Q: How can a small binder hold a site where exposed leucines and valine lie among charged and polar side chains? The target is the ubiquinone/menaquinone biosynthesis C-methyltransferase UbiE from Caproicibacter, and the binder has 65 residues.

Target: MDEKRTAARTGPRSAERVRIAGLLLQRTGPLEFRSVLDVGCRRGELLELLLAEHPGIRACGIDLSERRIKAAAERLGGRAQVTVGDAENLPYPDASFDLLICGNPIRRCQTPARAVNQFYRVLRKDGTLILFGYGRTPAGLTLARVVARYGGESGGTCSAKEIRAILERSAFRNVEWESPIKNVYLAAGKK

Starting binder: MISAEEYARELARTGGLILEVLEDAAAAGRDIEALLRRTYRKYRAARERNPHSTPASIFLMYAAD

In silico complex, binder last:
Amino acid sequence: MDEKRTAARTGPRSAERVRIAGLLLQRTGPLEFRSVLDVGCRRGELLELLLAEHPGIRACGIDLSERRIKAAAERLGGRAQVTVGDAENLPYPDASFDLLICGNPIRRCQTPARAVNQFYRVLRKDGTLILFGYGRTPAGLTLARVVARYGGESGGTCSAKEIRAILERSAFRNVEWESPIKNVYLAAGKK
Amino acid sequence: MISAEEYARELARTGGLILEVLEDAAAAGRDIEALLRRTYRKYRAARERNPHSTPASIFLMYAAD
Repeated sequence: MDEKRTAARTGPRSAERVRIAGLLLQRTGPLEFRSVLDVGCRRGELLELLLAEHPGIRACGIDLSERRIKAAAERLGGRAQVTVGDAENLPYPDASFDLLICGNPIRRCQTPARAVNQFYRVLRKDGTLILFGYGRTPAGLTLARVVARYGGESGGTCSAKEIRAILERSAFRNVEWESPIKNVYLAAGKK
Repeated sequence: MISAEEYARELARTGGLILEVLEDAAAAGRDIEALLRRTYRKYRAARERNPHSTPASIFLMYAAD
């Protein structure tokens, strides 16, 4: 029999990821939205929670990984539209969503400004953007350290500081930044 | 305020990641009833301060503790 430790503990269900999902449900609870896009939707776990907490919303997910999208489609069934795609070129019309969540910065630093422009484009007026990322295990903190060591922008990396600066320079209003859990950042803004 | 039984039913209704976390906790030998009681107490406390707290949100925030 396979050891549960091997299969479960090295994957995306780390305690930090679980805690972030709870925090996102808490942050989105008071929001009124009829539509949501999850950029970097992985296997659809957050979308499933959002659909349970907000019955009747239109839910979409996009991820670079075909394997993750296949799993998300199986998890969500027809309850959400999930698509393989890139945050820099979102396949949705302007002003399509009330809420956009983007987690685990799956793009290099050269893409964050382009991605943020796409997030702004596809959000409706007064729509909400929520970004979150990890400082400890995936690219965020490690890439920021590498970029800082070499003293400049690299074609493939972007620091958490640079992501914050991009948001603060963007057209988004009411930009907030916080670290609700050690080694995790969360940023929010309004269109 | 919902009861502990209603809390557990809401977690079951939500399903998804909730059930995966419960399954992982059980596989690790944790006392599931104690976990549900502990997170229910967190939920009651959280509702006093934030009426938007839901069973799922609080369970996920505290399940690993």

A: It has to cover the greasy patch while accommodating the polar groups around it. Every structure and binding verdict here comes from computation, not experiment.

Q: Is A28I, in the binder's second helix, predicted to bind more or less avidly than the starting design?

A: About equally. A28 grazes target R9, while isoleucine finds no lasting partner. Binder A64 gains packing against target A15, without evident benefit.

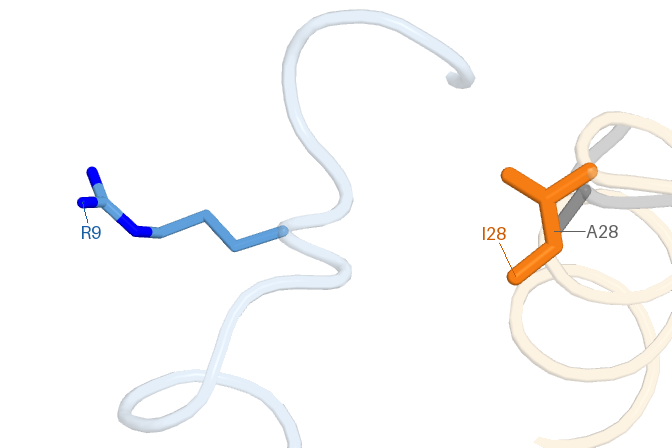
A28I near target R9, with the old side chain gray, the new one orange and target residues blue. Each close-up shows one of several predicted models, with close polar atoms joined by dashes; some don't hold up in repeat predictions, and the text doesn't count them.

Q: Does S57M, in the fourth helix, make a stronger or weaker predicted binder?

A: A far weaker one. Serine sits against target L25 and Q26, whereas the methionine design has no reliable pose. The longer side chain probably lacks room.

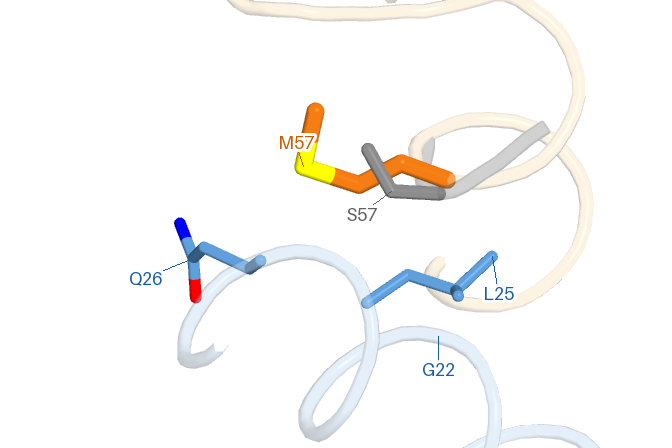
S57M beside target G22, L25 and Q26.

Q: How does the loop change G16N fare in the predictions?

A: About equally, so the parent sequence stays. Glycine only skims target E48 and R75. Asparagine packs against E48 and hydrogen-bonds to it, including through the backbone, while binder L17 gains contact with target E45. Perhaps these bonds merely replace bonds to water.

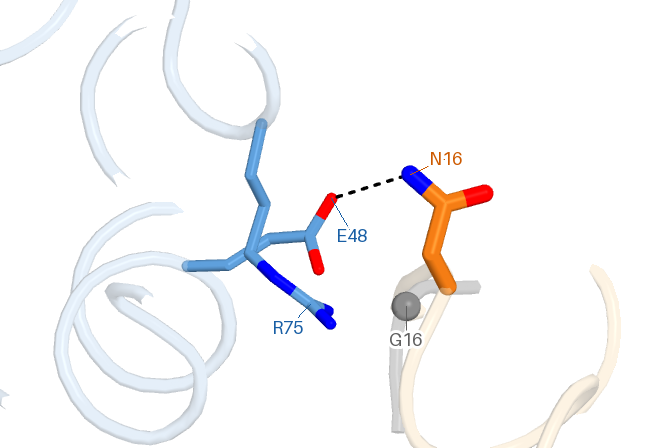
G16N with target E48 and R75.

Q: Describe the modelled binding of L60N, in the fourth helix.

A: It is far weaker than the parent sequence's. Leucine nestles among target V18, A21, G22 and L49; with asparagine, no dependable pose emerges. A polar amide likely suits this nonpolar hollow poorly.

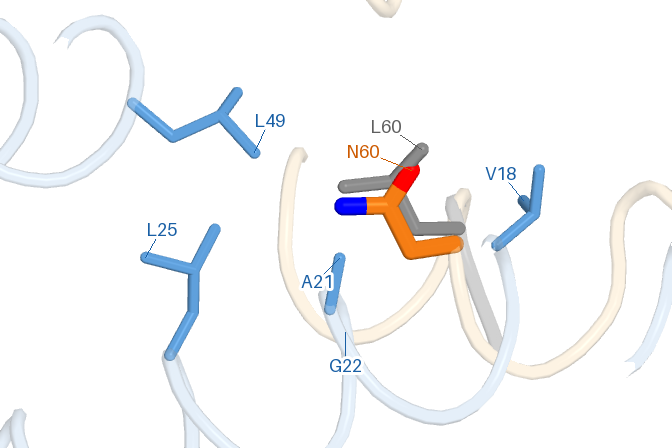
L60N laid onto the earlier pose, with target V18, A21, G22, L25 and L49.

Q: Is S57A predicted to bind more strongly?

A: Yes, far more strongly, and it becomes the parent sequence. Alanine lies against target L25 and Q26 just as serine does. It plausibly fits a space too tight for methionine, avoids burying a hydroxyl and favors the helix.

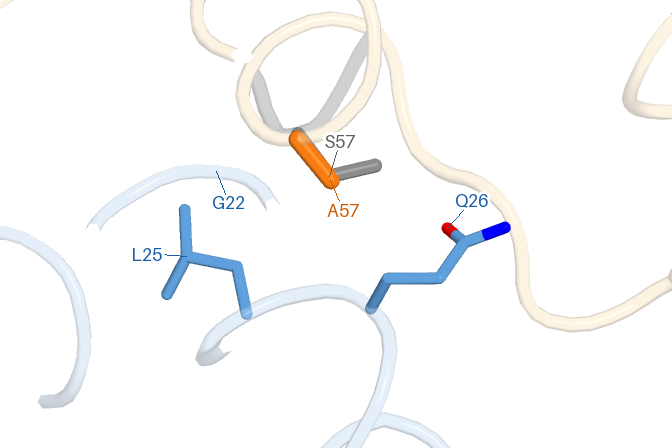
S57A beside target G22, L25 and Q26.

Q: Should T14A, in the first helix, bind more or less avidly than this parent sequence?

A: Far less avidly, by prediction. Threonine brushes target L49, A52 and E53, and alanine brushes E48, L49 and A52. Such light contacts do not explain so large a loss.

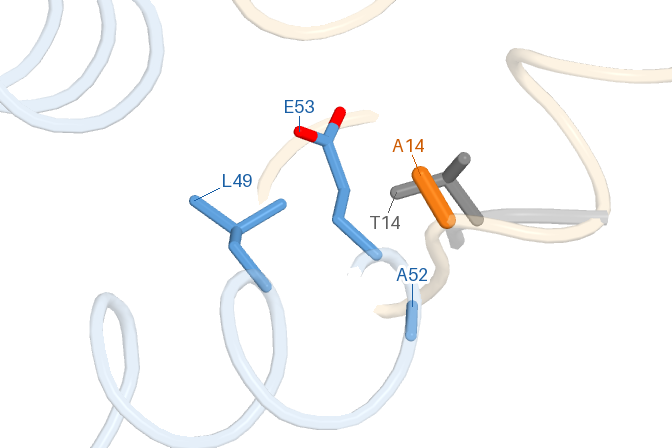
T14A near target L49, A52 and E53.

Q: Is the loop change S53A expected to give a stronger binder or a weaker one?

A: A much weaker one. Serine hydrogen-bonds to target Q26, which alanine hardly reaches. Unlike the serine at binder position 57, this one has a hydrogen-bond partner on the target, and losing that bond is the likely cost.

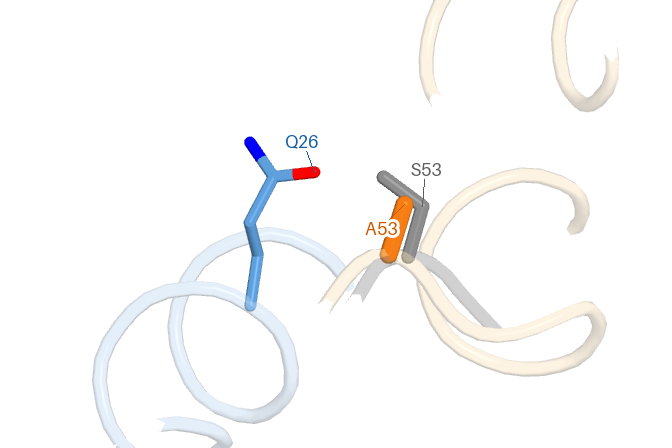
S53A beside target Q26.

Q: How does G16R fare in the model?

A: Far worse. Where glycine makes only glancing contact, arginine gains a backbone hydrogen bond to target E48 but brings positive charge close to target R75. Since neutral asparagine is tolerated, repulsion is a plausible cause, perhaps along with bulk.

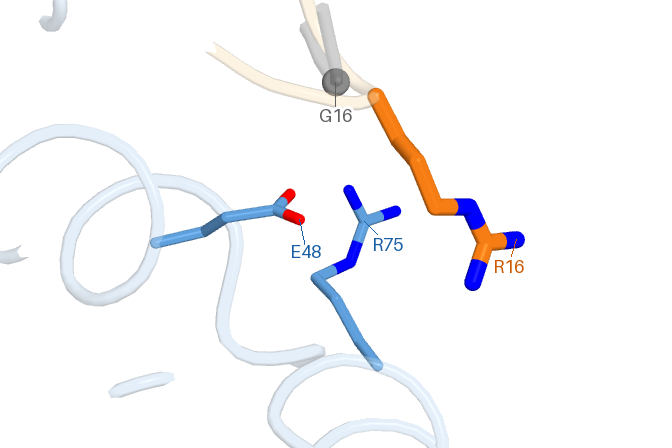
G16R with target E48 and R75.

Q: Describe the predicted binding of A64Y, in the binder's tail.

A: It is tighter, and the change is kept. Alanine scarcely meets target A15 and R19, whereas tyrosine rests on A15 and V18. The ring probably covers more nonpolar surface, outweighing a lost salt bridge between binder D24 and target R9.

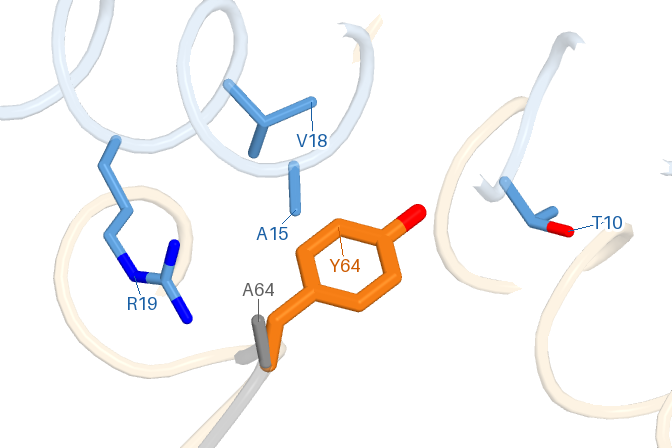
A64Y with target T10, A15, V18 and R19.

Q: Is R13E, in the first helix, a stronger predicted binder?

A: No, far weaker. Arginine has no persistent target contact, yet the glutamate design cannot be placed with confidence. The contacts offer no explanation; reversing the charge might disturb the binder's fold or its longer-range attraction to the target.

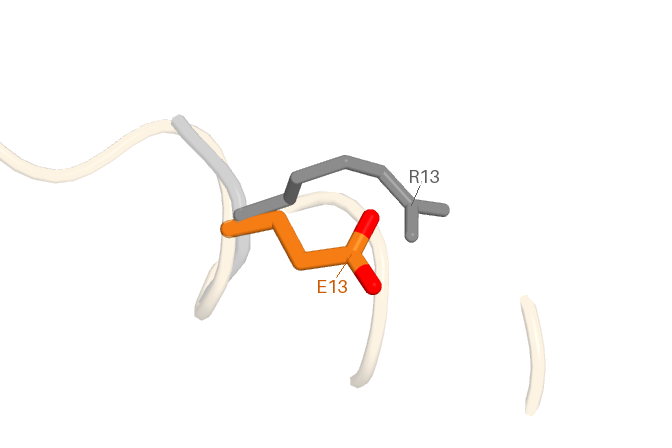
R13E laid onto the earlier pose, with no target residue close enough to draw.

Q: Is E23R, in the second helix, expected to bind more or less avidly?

A: More avidly, and it joins S57A and A64Y in the parent sequence. Neither glutamate nor arginine holds a target residue steadily, so any explanation is indirect, perhaps a shift in the binder's charge balance.

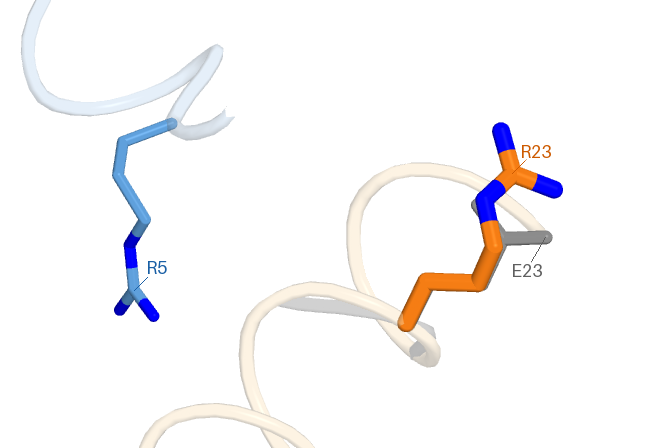
E23R near target R5.

Q: Does the model make E20K, in the same helix, stronger or weaker?

A: Weaker. Glutamate forms a salt bridge with target R75, while lysine has no stable partner. Binder Y64 picks up contact with target T10, but that apparently cannot replace the charge pair.

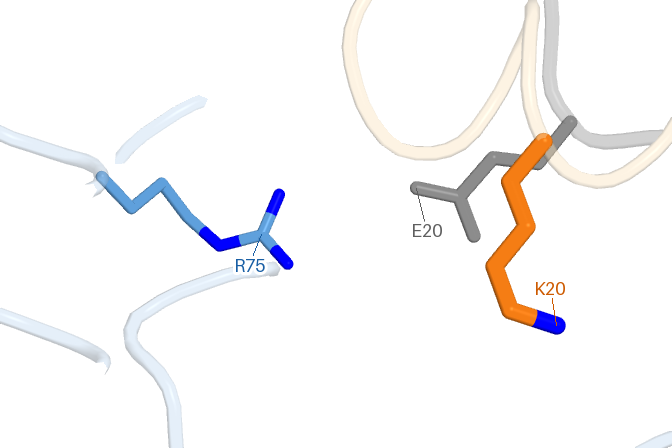
E20K beside target R75.

Q: How is I32V, in the third helix, predicted to fare?

A: About equally, and it is not kept. Neither side chain engages the target consistently, so trimming one carbon presumably leaves the interface undisturbed.

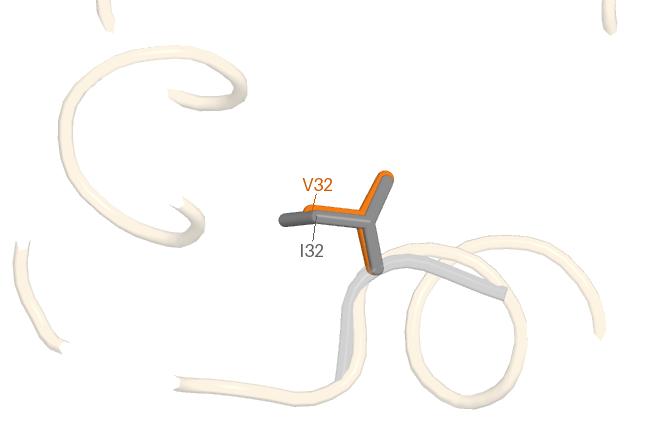
I32V, with no target residue close enough to draw.

Q: Describe the computed binding of A56G, in the fourth helix.

A: It roughly matches that of the parent sequence, which stays. Both residues only graze target L25 and E53, suggesting the methyl group contributes little. Binder I18 gains packing on target L49 without a clear effect.

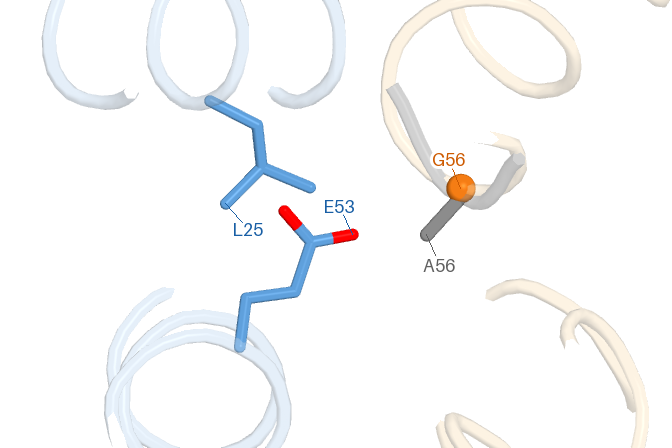
A56G near target L25 and E53.

Q: Is A27S, in the second helix, predicted to be stronger?

A: No, about equivalent, and it is not kept. Alanine lightly touches target R5, and serine makes no lasting contact, so that touch seems dispensable.

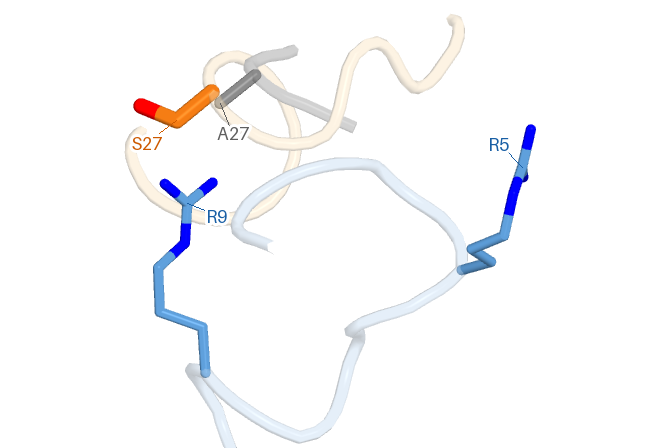
A27S near target R5 and R9.

Q: Which design is best overall?

A: The one combining E23R, S57A and A64Y. It has a confidently modelled interface and is predicted to bind far better than the start.

Final binder: MISAEEYARELARTGGLILEVLRDAAAAGRDIEALLRRTYRKYRAARERNPHSTPAAIFLMYAYD

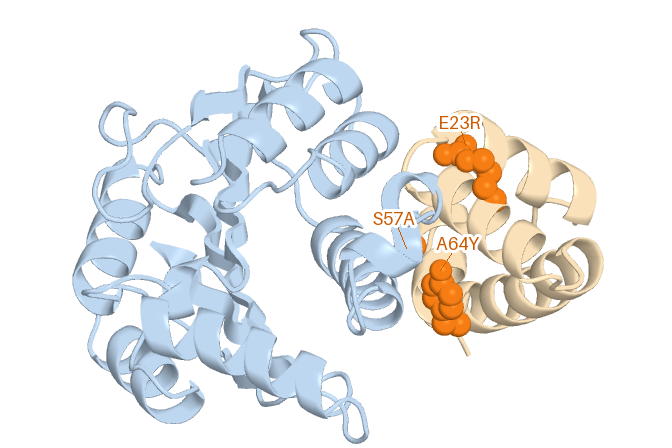
The final complex, with the target pale blue, the binder pale orange and the changed side chains as orange spheres.

Q: What does this target want from a binder?

A: The predictions favor a nonpolar center: binder L60 against target V18, G22 and L49, a small alanine at 57 against L25 and Q26, and tyrosine at 64 over A15 and V18. Binder L17, V21, H52 and M61 also pack against the target, though no change tests them.

Around that center, they favor matched polar groups: binder S53 bonded to target Q26, an acid at 20 facing target R75, and the untested T54 bonded to target E53. Binder R13, T14 and R23 are also preferred over the alternatives tried, for reasons the contacts leave open.

They argue against a long side chain at binder position 57, a polar one at 60, and positive charge at 16 or 20 near target R75.